Designing a minibinder against a DUF3048 domain-containing protein

The target, from Eubacteriales: MRKTQNSQTQKKAEKVNLSYSAEYKSYYEYDADKKLYFRFRNGKPHIERQTEEQLTTKNIIIQKVKNYDIKGDQYGRQEVNTVGSGEGYYITNGKCIEITWSKSSRTERTKYLDSEGKEIVLNPGQTWIQIFPVSGKIEIE

The starting design, a 65-residue minibinder: MDVEVRVELDPDSEDPVTATISEHDGLLEALVRSPRGPRVSFDRDGDEFVVVDGDREYRVDARPR

Here is the predicted structure of the unmutated complex.
Amino acid sequence: MRKTQNSQTQKKAEKVNLSYSAEYKSYYEYDADKKLYFRFRNGKPHIERQTEEQLTTKNIIIQKVKNYDIKGDQYGRQEVNTVGSGEGYYITNGKCIEITWSKSSRTERTKYLDSEGKEIVLNPGQTWIQIFPVSGKIEIE
Amino acid sequence: MDVEVRVELDPDSEDPVTATISEHDGLLEALVRSPRGPRVSFDRDGDEFVVVDGDREYRVDARPR
């Protein structure tokens, strides 16, 4: 019996490329036999130090947020706005749905909603949450 | 500038939720390991990361070193 399922039309998501900036990229490749994504960072397998194994994830949430230069910062660091609402993606089992997110204040949890306004249901396992700047580039194939 | 911090939520549980927050120049992503599937959210507030899990708030030092 399947444990969780969203009702929306799902698009293919076998390769997920997240370019936060020229210097910071997160990339995922789906393995259909394992039903997991293998994670890459900056073009290389992302190896967990303790296990010496490449990190995998069951779920990926992409929360698109507005980003701003931090005034006076000589490193070009960014500030992101996580309060309010916006758009995103929920990616699991090789499929992608469009979601919205909302967070009413800093002390409230973020809600991730499907197109019917229902909270998404995460599949059991690990989740990578991407607080992704609108200035960045998302490629989902 | 890179920051990486691991946070254990509800550390007295037999089955705790963990979050590993990675930041590059203020841009955030996090790995959440949760056997029960709780949803958490992340933010930076000054020199701290703020993690919200349900109605609980956790703050951890987000300074490099």

In the starting model, binder strand 3 paired with the target strand carrying T127, I129 and I131, while its side chains met target Y20, Y24, R39 and W128. Binder strand 4 lay against target K103, R106 and T110. All structures and effects on binding described here were computed, not measured.

Design 1 made the changes L28I+D43E. Binder L28 had rested against target I131, and D43 had contacted target T82 and R106. The predicted effect on binding was strongly negative. The pose shifted: I28 only grazed the target, and E43 kept the R106 salt bridge but lost T82. Branching next to the backbone may have disturbed the strand pairing at position 28. The starting design remained the best so far.

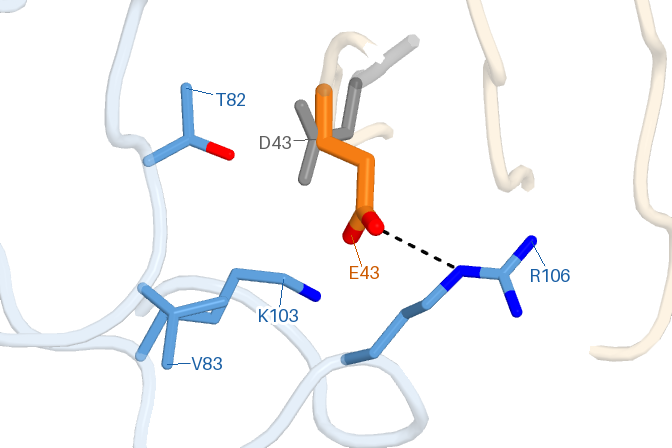
D43E near target T82, K103 and R106, with the old side chain gray, the new one orange and target residues blue. Each close-up shows one of several predicted models, with close polar atoms joined by dashes; some don't hold up in repeat predictions, and the text doesn't count them.

Design 2 carried S22F+L27Y. Binder S22 had hardly reached target Y24 and R41, whereas L27 lay against target Y20, Q78 and P133. This design was a better predicted binder and became the best design so far. Y27 kept the leucine's partners, and F22 settled against target H46 and W128. That added aromatic packing was the likelier source of the gain.

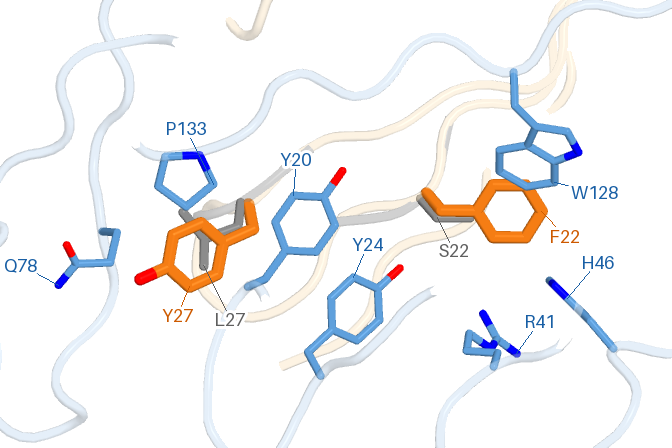
S22F and L27Y with target Y20, H46, Q78, W128 and P133.

Design 3 added D25Q+E29Y. Binder D25 had leaned on target R77, and E29 had formed a salt bridge with target R39 and hydrogen bonds with Y24, S26 and Q130. Predicted binding fell sharply. Q25 lost R77, and Y29 kept only the Y24 hydrogen bond from that polar network. Removing two acids beside target arginines was probably costly.

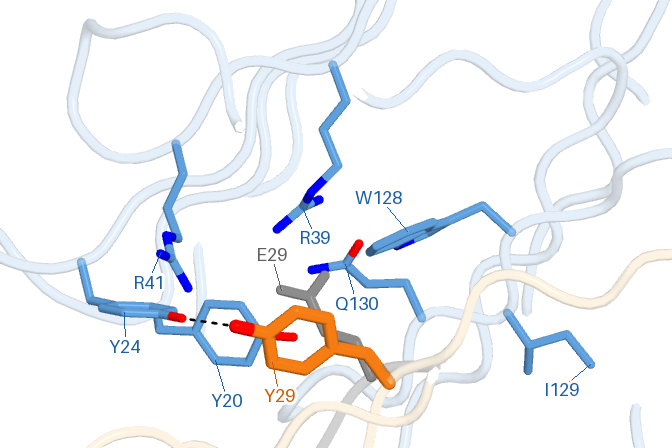
E29Y with target Y24, R39, W128 and Q130.

Design 4 combined L28I+E29Y+S34R+V40T. Binder L28 and S34 had made backbone hydrogen bonds to target I131 and G125, E29 had held its polar network, and V40 had brushed target I129. It was a far poorer predicted binder. No reliable pose emerged, although the loss of E29 was again a suspect.

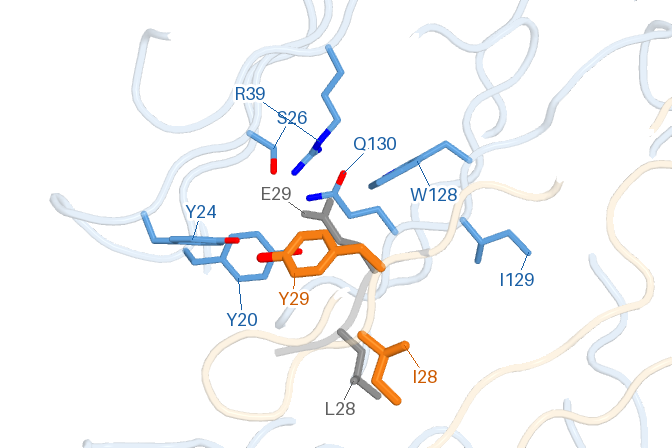
L28I and E29Y with target Y20, Y24, R39 and Q130.

Design 5 introduced R6H+E29A, replacing a binder arginine with no steady partner and the glutamate facing target R39. The pair was predicted to impair binding. H6 gained a hydrogen bond to target Q50, and A29 still touched target W128 and Q130, but these contacts apparently could not replace the carboxylate's bonds.

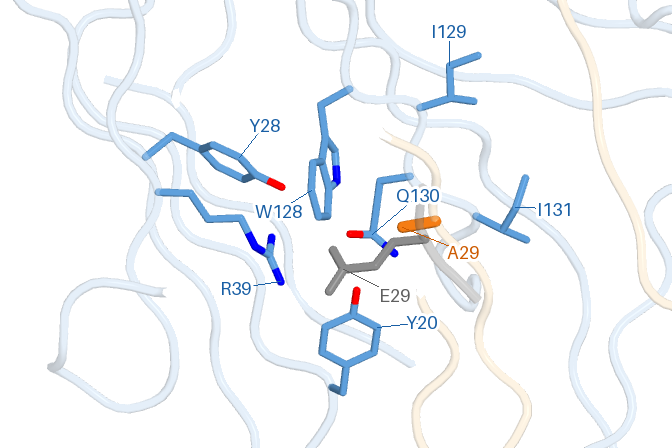
E29A with target R39, W128 and Q130.

Design 6 carried E4D+F22K+E29T+F42R. Binder E4 and E29 had paired with target R49 and R39, F22 with target H46 and W128, and F42 with target I129 and I131. The predicted effect was strongly negative, and the binder could not be placed with confidence. Putting charges where two aromatic rings had packed was a plausible cause.

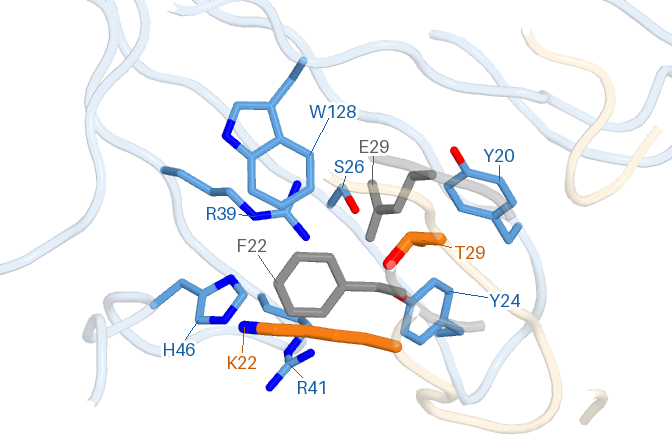
F22K and E29T overlaid on the earlier pose, with target R39, H46 and W128.

Design 7 made the changes F22V+Y27I+F42K+D43T. These replaced the same two binder phenylalanines, the tyrosine beside target P133 and the aspartate paired with target R106. Binding was predicted to be much weaker. The pose was again uncertain, but losing three rings and an acid probably removed too much of the interface.

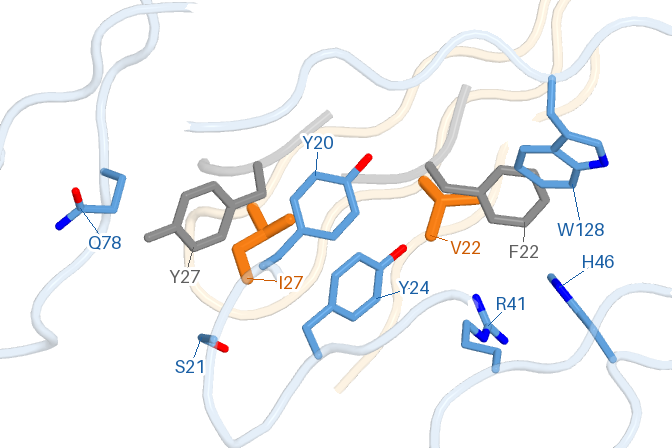
F22V and Y27I overlaid on the earlier pose, with target Y20, H46, Q78 and W128.

Design 8 introduced E4R+L31F+R36M+V50I. Binder E4 had formed a salt bridge with target R49, L31 had rested on target W128, and R36 and V50 had been marginal. This was a much poorer predicted binder. F31 kept W128 and added target Q126, but R4 sat close to target R41 and R49, suggesting charge repulsion.

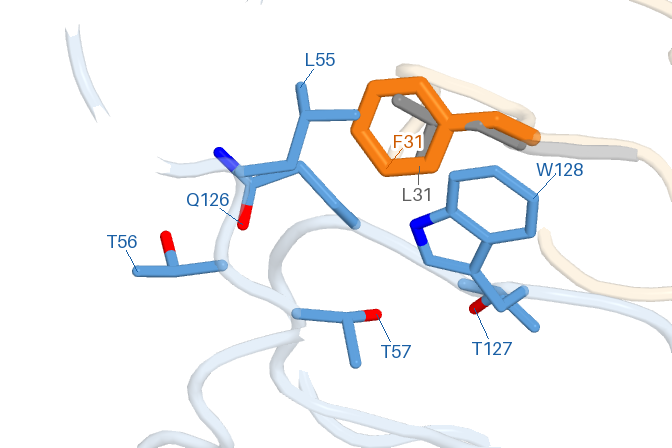
L31F with target L55, Q126 and W128.

Design 9 combined Y27L+S41D+D43E+R65L. Binder Y27 had contacted target Y20, Q78 and P133, S41 had hydrogen-bonded to target K103 and T110, D43 had met target T82 and R106, and R65 had no steady partner. The set was predicted to improve binding, making this the best design so far. D41 formed a salt bridge with K103 while still bonding to T110, a plausible gain beside these basic target residues. The restored L27 also reached target Y24, E43 kept only R106, and L65 stayed uninvolved. D43E had also appeared in design 1, so it was at least tolerable in the right company.

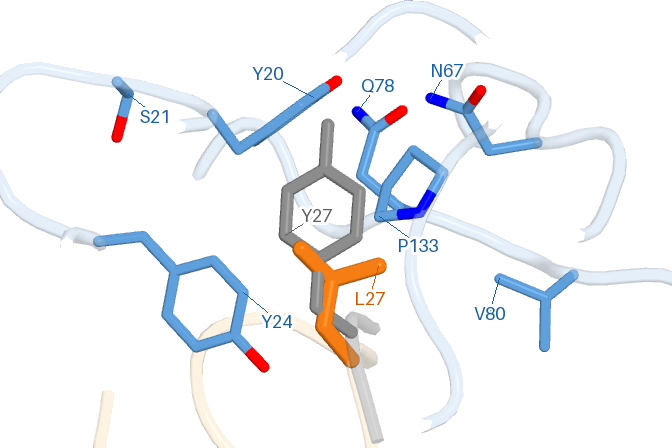
Y27L with target Y20, Y24, Q78 and P133.

Design 10 added E29Y+P35M. Binder E29 had bonded to target Y24, R39, W128 and Q130, while P35 had only skimmed target P124. Predicted binding dropped steeply, with no dependable pose. As in the earlier tyrosine variants, a neutral ring seemed a poor substitute for the glutamate.

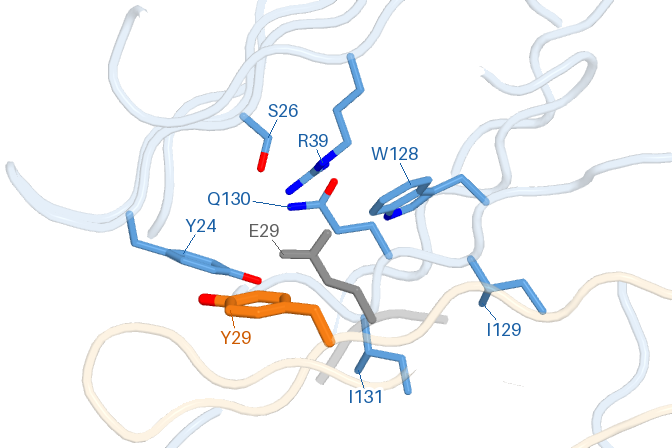
E29Y overlaid on the earlier pose, with target Y24, R39, W128 and Q130.

Design 11 carried D2V+E4Y. Binder D2 had paired with target R41, and E4 had hydrogen-bonded to the backbone of target R49, close to target E48. The predicted effect was strongly negative. V2 touched target Y24, and Y4 scarcely reached E48. Acids on binder strand 1 appeared to suit the two arginines better, despite the nearby glutamate.

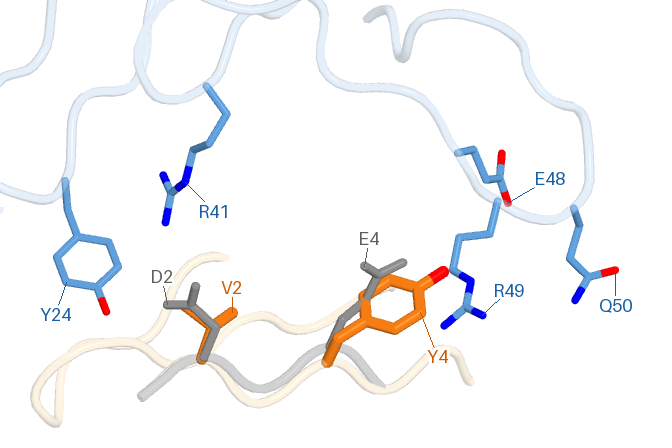
D2V and E4Y with target Y24, R41, E48 and R49.

Design 12 introduced F22M+D25T+A30V+D41E. Binder F22 had nestled against target H46, L55 and W128, D25 against target R77, and D41 against target K103 and T110, while A30 had paired with the target I129 backbone. The changes were predicted to impair binding severely. With no reliable pose, the contacts could not show why.

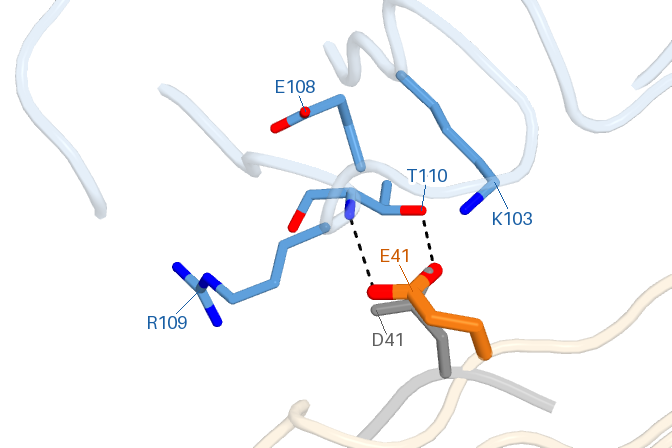
D41E with target K103, R109 and T110.

Design 13 made the changes L28I+D41G. Binder L28 had bonded to the target I131 backbone, and D41 had held target K103 and T110. It was a poorer predicted binder. I28 kept its bond and also packed against I131, so branching there did not always disturb the pairing. G41 had no lasting contact, making the missing aspartate the likelier cause.

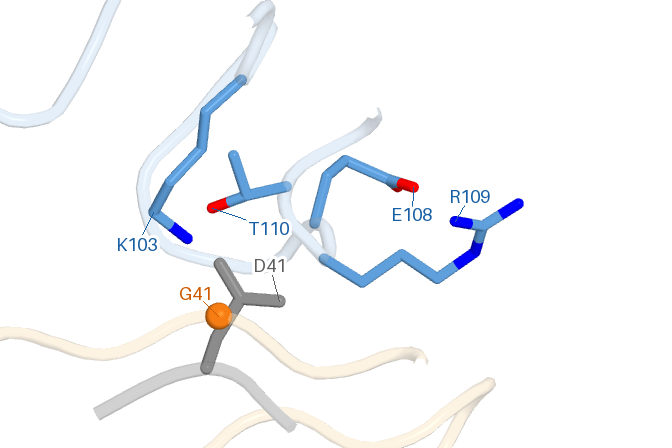
D41G with target K103, R109 and T110.

Design 14 carried L27A+L31Q. Binder L27 had spanned target Y20, Y24, Q78 and P133, and L31 had covered target W128. Binding was predicted to suffer greatly. Q31 stayed on W128 and hydrogen-bonded to the target T56 backbone, but A27 fell short of Q78 and P133. Both leucines had probably supplied useful nonpolar surface.

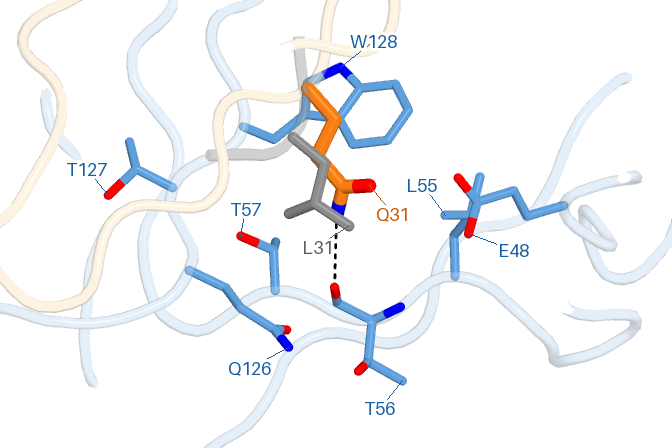
L31Q with target L55, T56 and W128.

Design 15 combined H24K+D25N+R33V+G37Y. Binder H24 had contacted target Y24 and R41, D25 had touched target R77, and R33 and G37 had grazed the target loop around P124. The predicted effect was strongly negative, and the pose was unresolved. Adding a positive charge and removing a negative one near target arginines may have contributed.

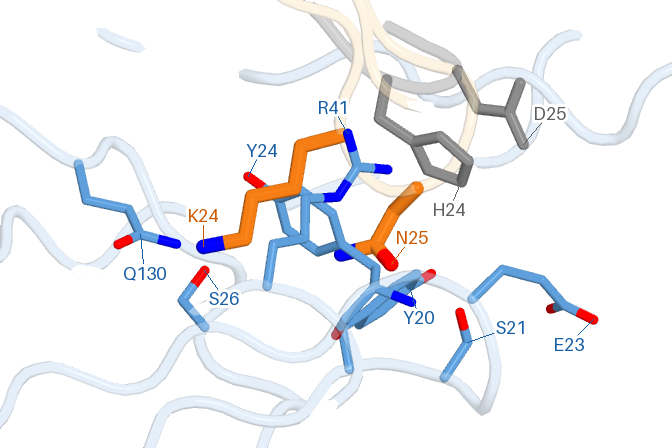
H24K and D25N overlaid on the earlier pose, with target Y20, Y24 and R41.

Design 16 introduced E4T+R6N+D25A+V32T. Binder E4 had met target R49, R6 had paired with target E48, and D25 and V32 had made backbone bonds to target Q78 and T127. This was a far poorer predicted binder. A25 and T32 kept those bonds, but T4 and N6 lost steady contact, and the salt bridge from binder D2 disappeared. The release of strand 1 was a likely reason.

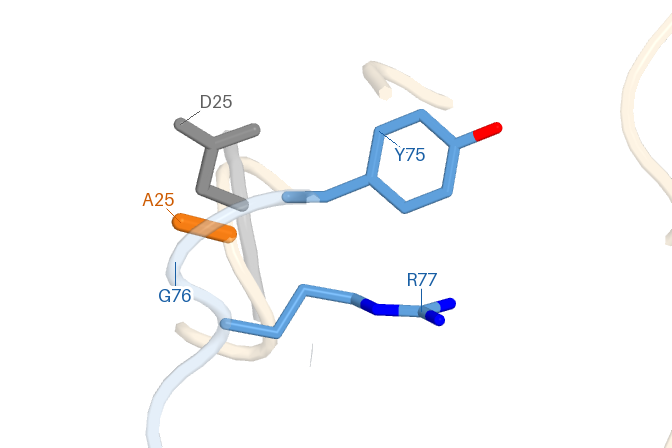
D25A with target Y75, G76 and R77.

Design 17 carried L27V+L31T+R33Y+P38A. Binder L27 had reached target Q78 and P133, L31 had covered target W128, R33 had been peripheral, and P38 had rested on target L122 and T127. The set was predicted to impair binding. T31 gained hydrogen bonds and Y33 touched target G125, but V27 lost Q78 and P133, and A38 hardly met L122. The lost packing apparently outweighed the new bonds.

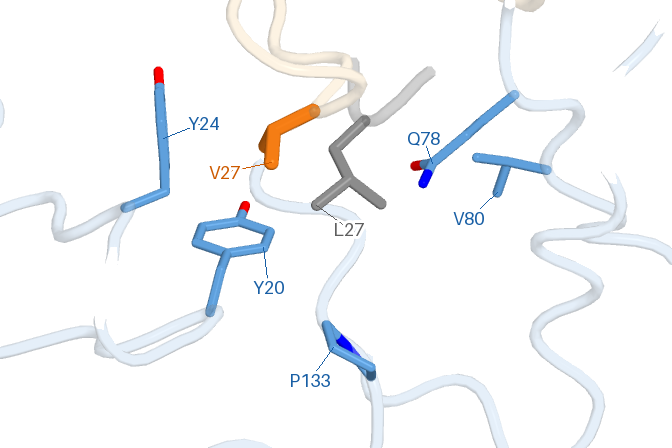
L27V with target Y20, Y24, Q78 and P133.

Design 18 made the changes E29W+A30V, replacing the binder glutamate paired with target R39 and the alanine bonded to the target I129 backbone. Predicted binding was far weaker, with no trustworthy pose. Like every other replacement tried for E29, tryptophan lacked the negative charge that the site seemed to prefer.

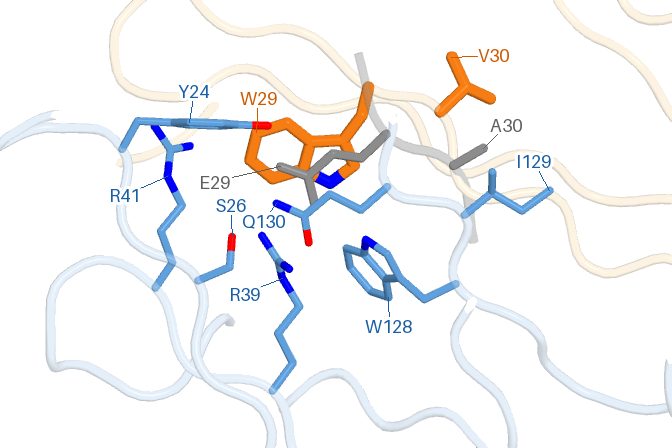
E29W and A30V overlaid on the earlier pose, with target R39, W128, I129 and Q130.

Design 19 carried F22S+L27F. Binder F22 had lain against target H46, L55 and W128, and L27 against target Y20, Y24, Q78 and P133. The predicted effect was strongly negative. F27 lost Y24 but added target N67 and V80, whereas S22 had no steady contact. Together with design 2, this suggested that the ring at position 22 mattered more than one at 27.

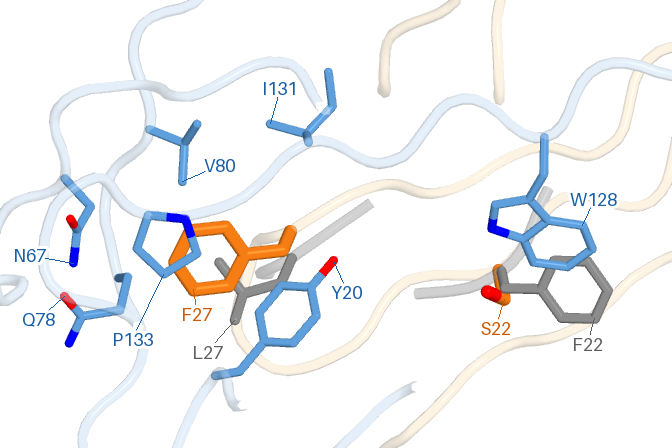
F22S and L27F with target Y20, Q78, W128 and P133.

The best design overall was design 9, a far better predicted binder than the start, with a confidently modelled interface. Its net changes were S22F+S41D+D43E+R65L.

Its sequence: MDVEVRVELDPDSEDPVTATIFEHDGLLEALVRSPRGPRVDFERDGDEFVVVDGDREYRVDARPL

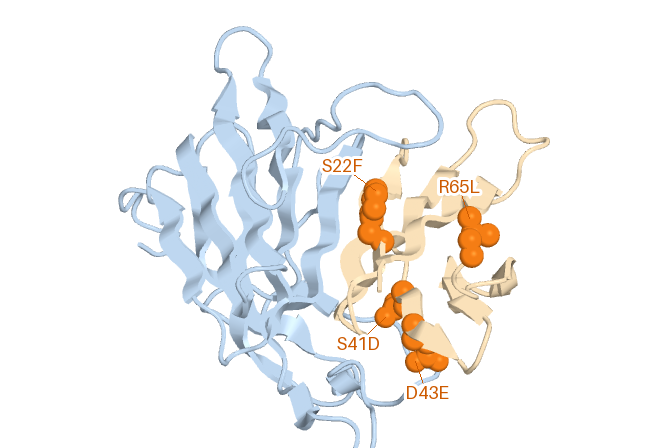
The final complex, with the target pale blue, the binder pale orange and side chains that differ from the start as orange spheres.

Because no change was tested alone, the role of each position remained an inference. The predictions favored a binder strand paired with the target backbone through positions 28, 30 and 32, with nonpolar packing around it. That meant phenylalanine at 22 against target H46, L55 and W128, leucine or tyrosine at 27 to reach target Q78 and P133, leucine at 31 on target W128, and phenylalanine at 42 against target I129 and I131.

They also favored acids facing the target's basic residues: above all binder E29 at target R39, then D41 at target K103, an acid at 43 for target R106, and D2 and E4 near target R41 and R49. They argued against replacing E29 or F22, shortening the side chain at 27, putting a charge at 42, and placing positive charges beside the target's arginines.